The target is the UPF0342 protein BY453_101172 from Halanaerobium, or possibly one domain of it.

Target sequence: MSVQDTARRLQRKLKNSDEYQNYLELRKKVMAKEGSKKMLRDYQNLMMEMQTKRMSGEELSEEDKEKLQNLQNFIEINNNVKKYLEAEYSLSKMINDIQKIIFSDIEVGIPEQELQDDTVQDDTEESN

Starting minibinder sequence: MKLEILIESVEYAVDYLEDENEDKEEVKKALKKLRKFVKKFPKNPNYEELISILKYLMEIAPSEESKRLIKFAIEAVEEEKEEAKKQ

All structures and binding outcomes here are computed predictions, not measurements.

## Design 1: Y12V

With Y12V in the binder's first helix, predicted binding is sharply reduced from that of the starting design. The tyrosine lies against target M39, L71 and F74 and hydrogen-bonds to target D42, while the valine variant has no reliably modelled complex. Valine is probably too short to fill this largely hydrophobic site, and it has no group to offer the aspartate.

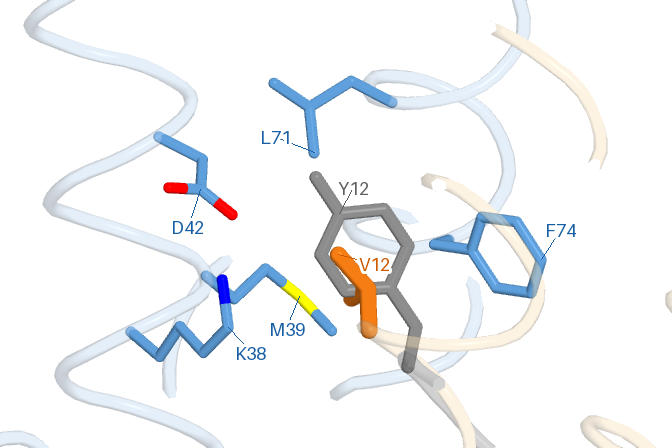
Y12V beside target M39, D42, L71 and F74, with the old side chain gray, the new one orange and target residues blue, as in all the close-ups. The close-ups each come from a single predicted structure, whose polar contacts are dashed; the text counts only contacts that most of the models share.

## Design 2: D19N/R68K

D19N/R68K greatly reduces predicted binding. In the starting design, binder D19 touches target K33 and hydrogen-bonds to the backbone of E34, G35 and S36, while binder R68, on helix 4, rests on target I77. The variant cannot be placed with confidence. Losing a negative charge well suited to backbone NH groups may matter, but the two substitutions cannot be separated.

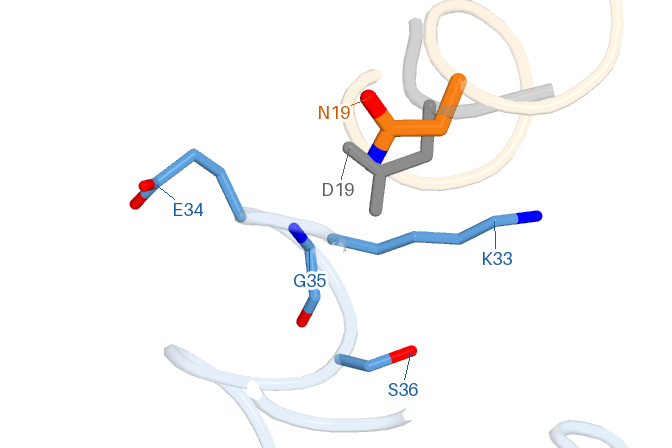
D19N with target K33, E34, G35 and S36.

## Design 3: Y12R

Predicted binding is much reduced by Y12R. Arginine could in principle pair with target D42, yet no dependable binding mode emerges. A flexible, charged side chain is likely a poor replacement for the flat ring among target M39, L71 and F74, so length and hydrogen-bonding ability do not seem to be enough.

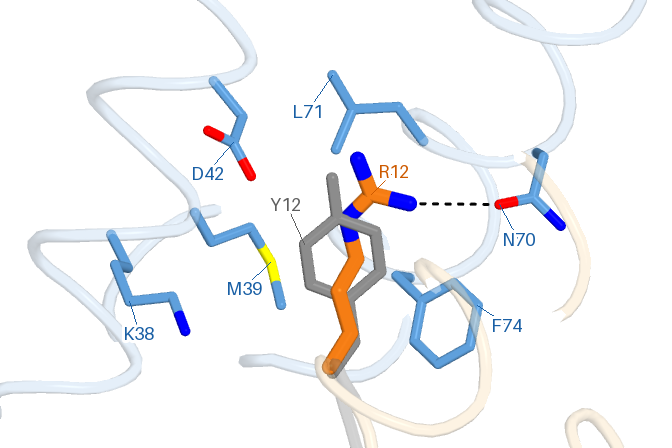
Y12R among target K38, M39, D42, L71 and F74.

## Design 4: E8D/Y16F

E8D/Y16F improves predicted binding, and this design becomes the current lead. Both positions are on helix 1 and keep their contacts: D8 grazes target K67 as the glutamate did, and F16 sits against target N78 as the tyrosine did.

Elsewhere, binder E65 gains a hydrogen bond to the backbone of target N79, and binder E4 is no longer close to the like charge of target E63. These small adjustments may explain the gain, which cannot be assigned to either substitution.

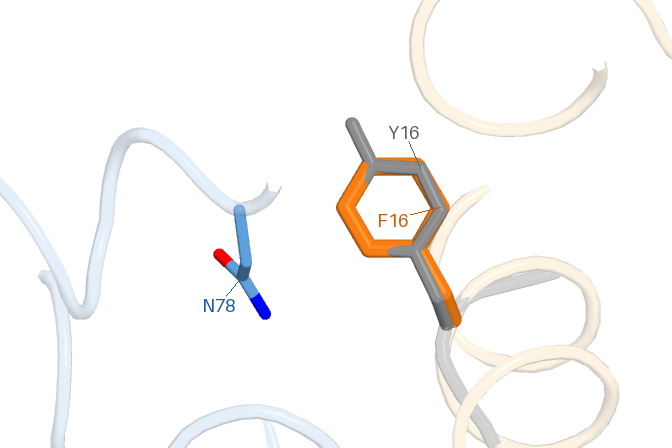
Y16F next to target N78.

## Design 5: S9I/E22Y

For S9I/E22Y, predicted binding is strongly reduced relative to the current lead. Binder S9, on helix 1, hydrogen-bonds to target N70 and touches F74, and binder E22, in a loop, forms a salt bridge with target K33. The variant's position on the target is uncertain. Isoleucine removes the hydroxyl and may crowd a tight spot, while tyrosine removes the charge, so either could contribute.

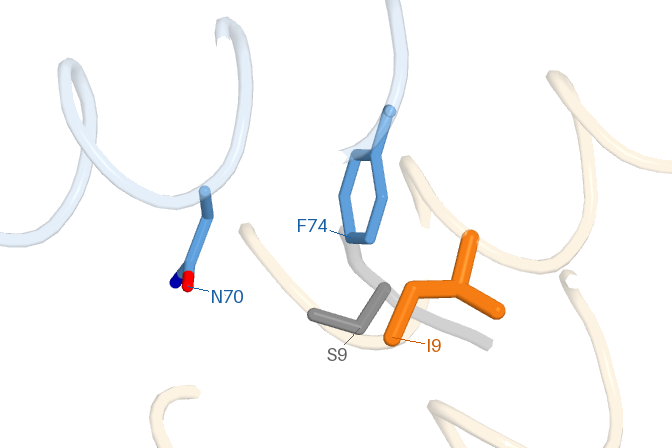
S9I with target N70 and F74.

## Design 6: E4Y/Y12F

E4Y/Y12F leaves predicted binding heavily reduced, with no trustworthy model of the complex. Tyrosine cannot reproduce the salt bridge from binder E4 to target K67. Phenylalanine keeps a ring at binder position 12 but lacks the hydroxyl that bonds to target D42. Both polar links are removed together, so their separate importance is unknown.

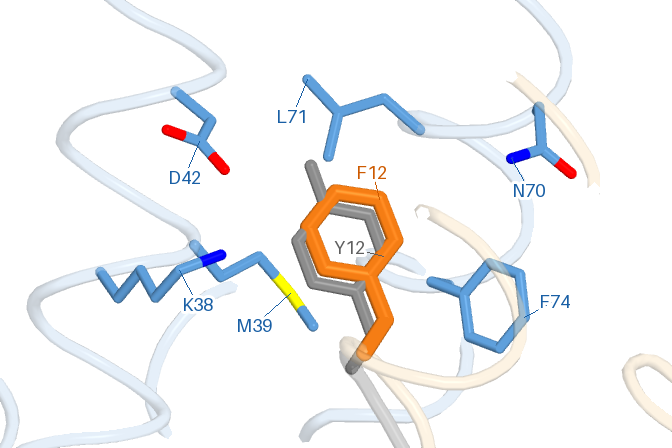
Y12F among target M39, D42, N70, L71 and F74.

## Design 7: K2A/D15N

Predicted binding is essentially unchanged by K2A/D15N, and the current lead stays. Binder K2 only brushes target E66, and alanine makes no lasting contact. Binder N15 lies against target G35 just as the similarly shaped aspartate did. Neither charge on helix 1 appears to contribute much.

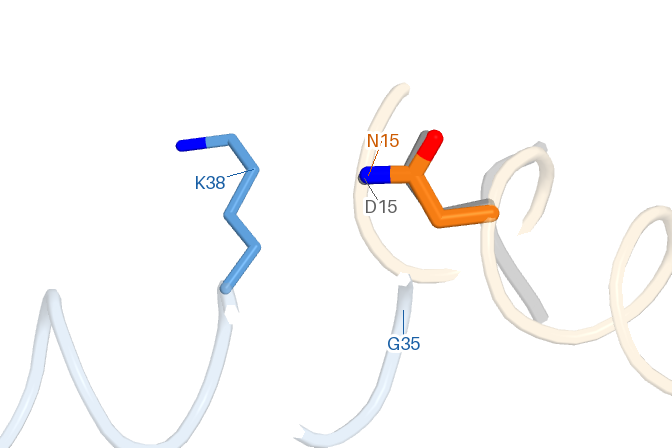
D15N near target G35 and K38.

## Design 8: L69Y

L69Y, on helix 4, reduces predicted binding. The leucine rests on target F74 and I77. Tyrosine keeps these contacts, extends to target M39 and N78, and hydrogen-bonds to N78.

However, binder F16 loses contact with N78, binder E22 loses its salt bridge to target K33, and binder E65 loses its bond to the target N79 backbone. The bulky, rigid ring seems to make its new contacts at the expense of the fit around it.

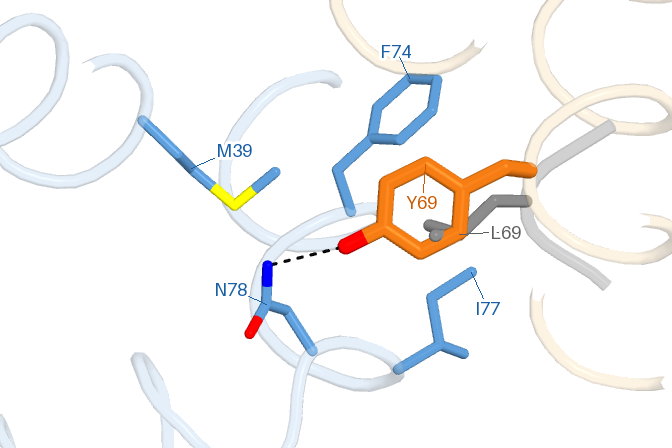
L69Y with target M39, F74, I77 and N78.

## Design 9: Y12A/R68L

With Y12A/R68L, predicted binding is again greatly reduced, and no convincing complex is found. Alanine removes both the ring that meets target M39, L71 and F74 and the hydroxyl that meets D42. Leucine replaces the binder arginine that lies on target I77. The loss resembles those from the single substitutions at position 12, although R68L may share in it.

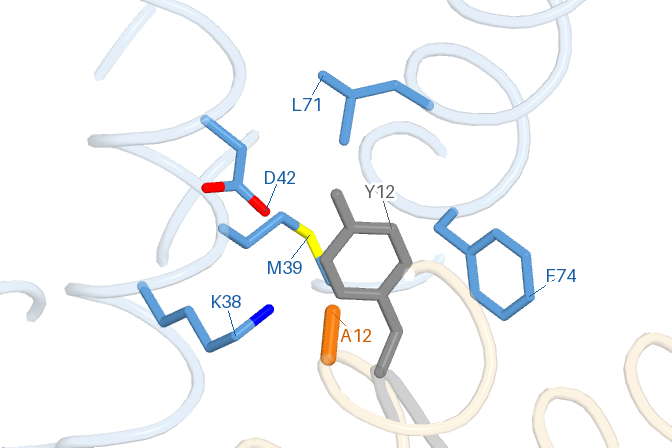
Y12A, laid onto the earlier design's pose, with target M39, D42, L71 and F74.

## Design 10: K2A/E65K

K2A/E65K gives reduced predicted binding. Binder E65, on helix 4, hydrogen-bonds to target N79, including its backbone, whereas lysine simply leans on target I77. A2 again gives up the faint contact with target E66. Binder D19 gains a backbone hydrogen bond to target K33, but binder E22 loses its salt bridge there.

Because K2A was part of the neutral pair in design 7, the charge reversal is the likelier cause, though it is not tested alone.

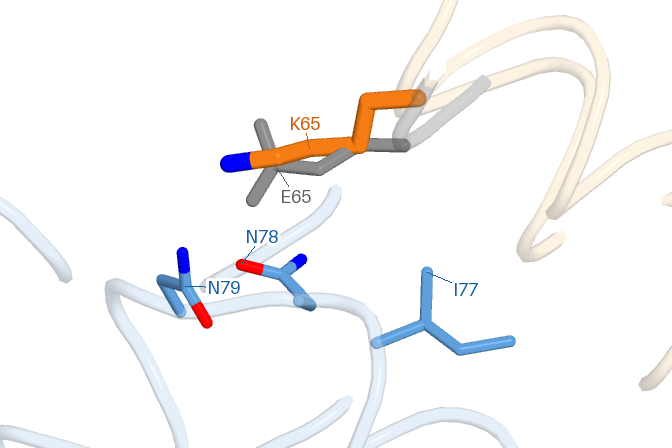
E65K beside target I77, N78 and N79.

## Design 11: R68Q/F72T

Predicted binding is improved with R68Q/F72T, and both substitutions are carried forward in the current lead. Q68 keeps the arginine's contact with target I77. Binder F72 spanned target N73, F74 and I77, while the smaller threonine touches only F74. Neighboring binder A73 now reaches F74 too, and the salt bridge from binder E22 to target K33 disappears.

Smaller side chains may let helix 4 settle closer to the target, but the contacts do not show which substitution helps.

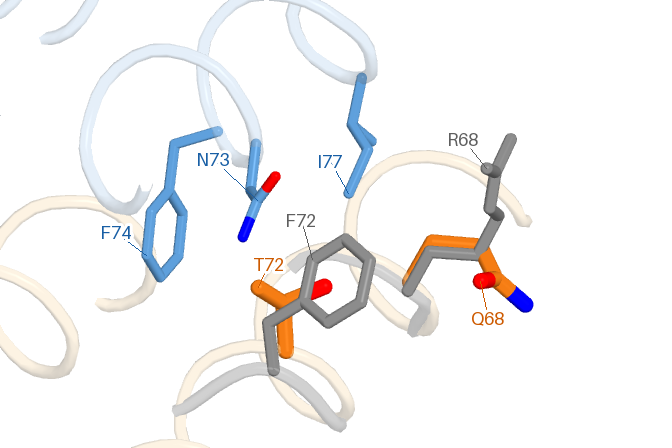
F72T and R68Q facing target N73, F74 and I77.

## Design 12: I5R/Y12F

Compared with the current lead, I5R/Y12F has far reduced predicted binding and cannot be reliably positioned. Binder I5, on helix 1, fits against target E66, K67 and N70. Arginine might pair with E66, but it also brings a positive charge near K67 and loses the compact shape. Y12F again removes the hydroxyl that bonds to target D42. Its recurrence in a large loss is suggestive, without isolating it.

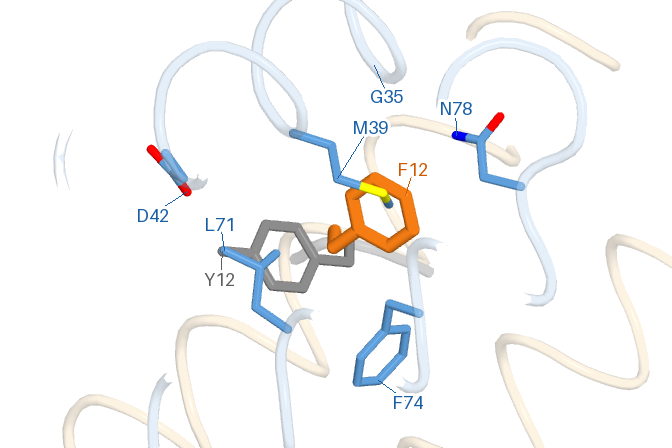
Y12F, laid onto the earlier design's pose, with target M39, D42, L71 and F74.

## Design 13: E4K/E65M

E4K/E65M reduces predicted binding. Binder E4 forms a salt bridge with target K67, despite lying near target E63 again in the current lead, and lysine holds no stable contact. Binder E65 touches target I77 and bonds to the N79 backbone, while methionine only skims both.

Binder T72 gains contact with I77, but binder F16 comes away from target N78 and binder L69 from target F74. Removing either glutamate could underlie this apparently looser fit.

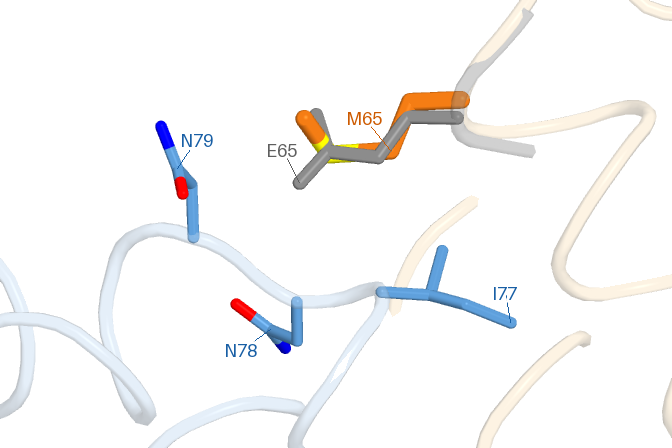
E65M near target I77, N78 and N79.

## Design 14: Q68Y

Q68Y on its own reduces predicted binding severely. Glutamine lies against target I77, as arginine did before it, but the tyrosine variant has no well-defined placement. A broad, rigid ring may fit here less easily than those slender, flexible side chains, though no modelled contacts confirm this.

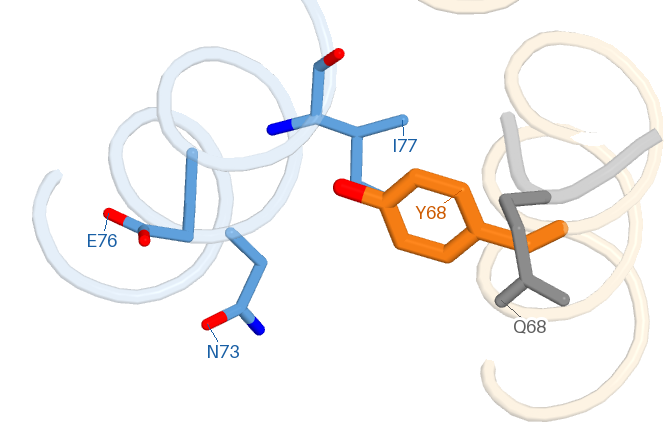
Q68Y, laid onto the earlier design's pose, with target N73, E76 and I77.

## Design 15: L69M

With L69M, predicted binding is improved, making this the current lead. Methionine keeps the leucine's contacts with target F74 and I77 and extends to N78. Binder T72 also reaches I77, while binder E65 loses its contact with I77 and its bond to the target N79 backbone.

Unlike tyrosine in design 8, methionine reaches N78 without costing binder F16 its contact there, probably because the unbranched chain adapts to the available space.

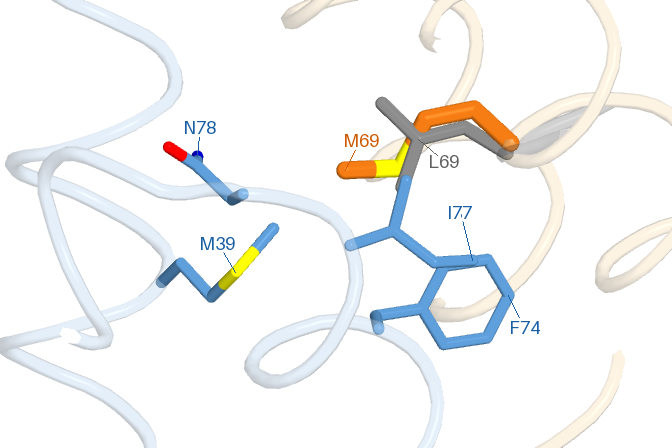
L69M with target M39, F74, I77 and N78.

## Design 16: F16H/A76S

Predicted binding is sharply reduced by F16H/A76S, and the binder shifts on the target. Binder F16 rests on target N78, but the smaller, more polar histidine keeps no consistent contact. Binder A76, on helix 4, only grazes target N70, whereas serine hydrogen-bonds to the backbone of target I77. Binder T72 loses target I77, and binder A73 loses target F74. The new bond apparently does not make up for the lost packing, and either substitution could drive the shift.

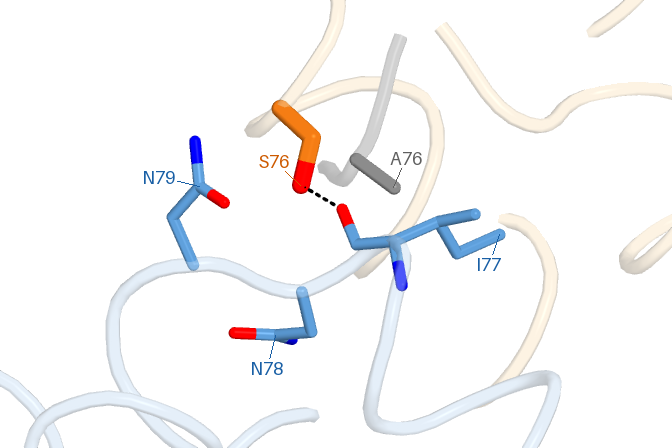
A76S with target I77, N78 and N79, the old binder laid onto the new pose.

## The final design

The best design overall is design 15, which carries E8D/Y16F/R68Q/L69M/F72T. Its complex is modelled with confidence, and its predicted binding is greatly improved over the start.

Final minibinder sequence: MKLEILIDSVEYAVDFLEDENEDKEEVKKALKKLRKFVKKFPKNPNYEELISILKYLMEIAPSEESKQMIKTAIEAVEEEKEEAKKQ

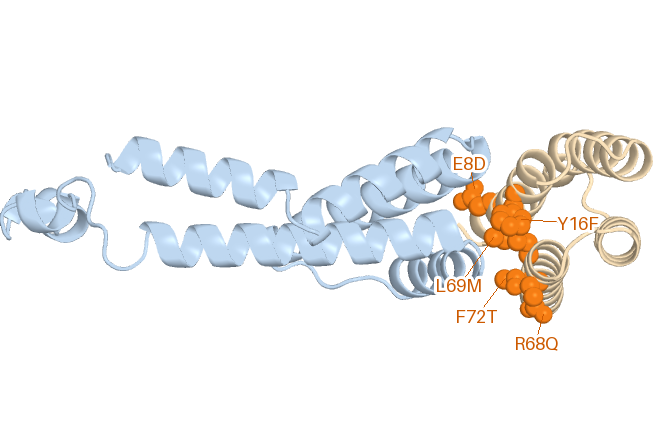
The whole final complex, with the target pale blue, the binder pale orange and side chains that differ from the start shown as orange spheres.

## What this target wants

On helix 1, the predictions favor tyrosine at binder position 12, with its ring against target M39, L71 and F74 and its hydroxyl at D42. Every design replacing it suffers a large predicted loss, although phenylalanine is tried only in pairs.

With less certainty, since the evidence comes from paired substitutions, they favor keeping binder E4 for target K67, a compact I5 against target E66, K67 and N70, and a small, polar S9 at target N70. The same holds for F16 against target N78 and for D19 at the backbone of target E34 and G35. In the final model, binder E20 supplies a salt bridge to target K33.

On helix 4, the predictions favor flexible or small side chains over target F74 and I77: methionine at binder position 69, and glutamine at 68 together with threonine at 72, beside A73. Tyrosine at 68 or 69 is best avoided. Designs replacing binder E65 also do worse, though its bond to target N79 appears dispensable. Overall, the predictions favor a close fit of both helices over an extra hydrogen bond that comes with lost packing nearby.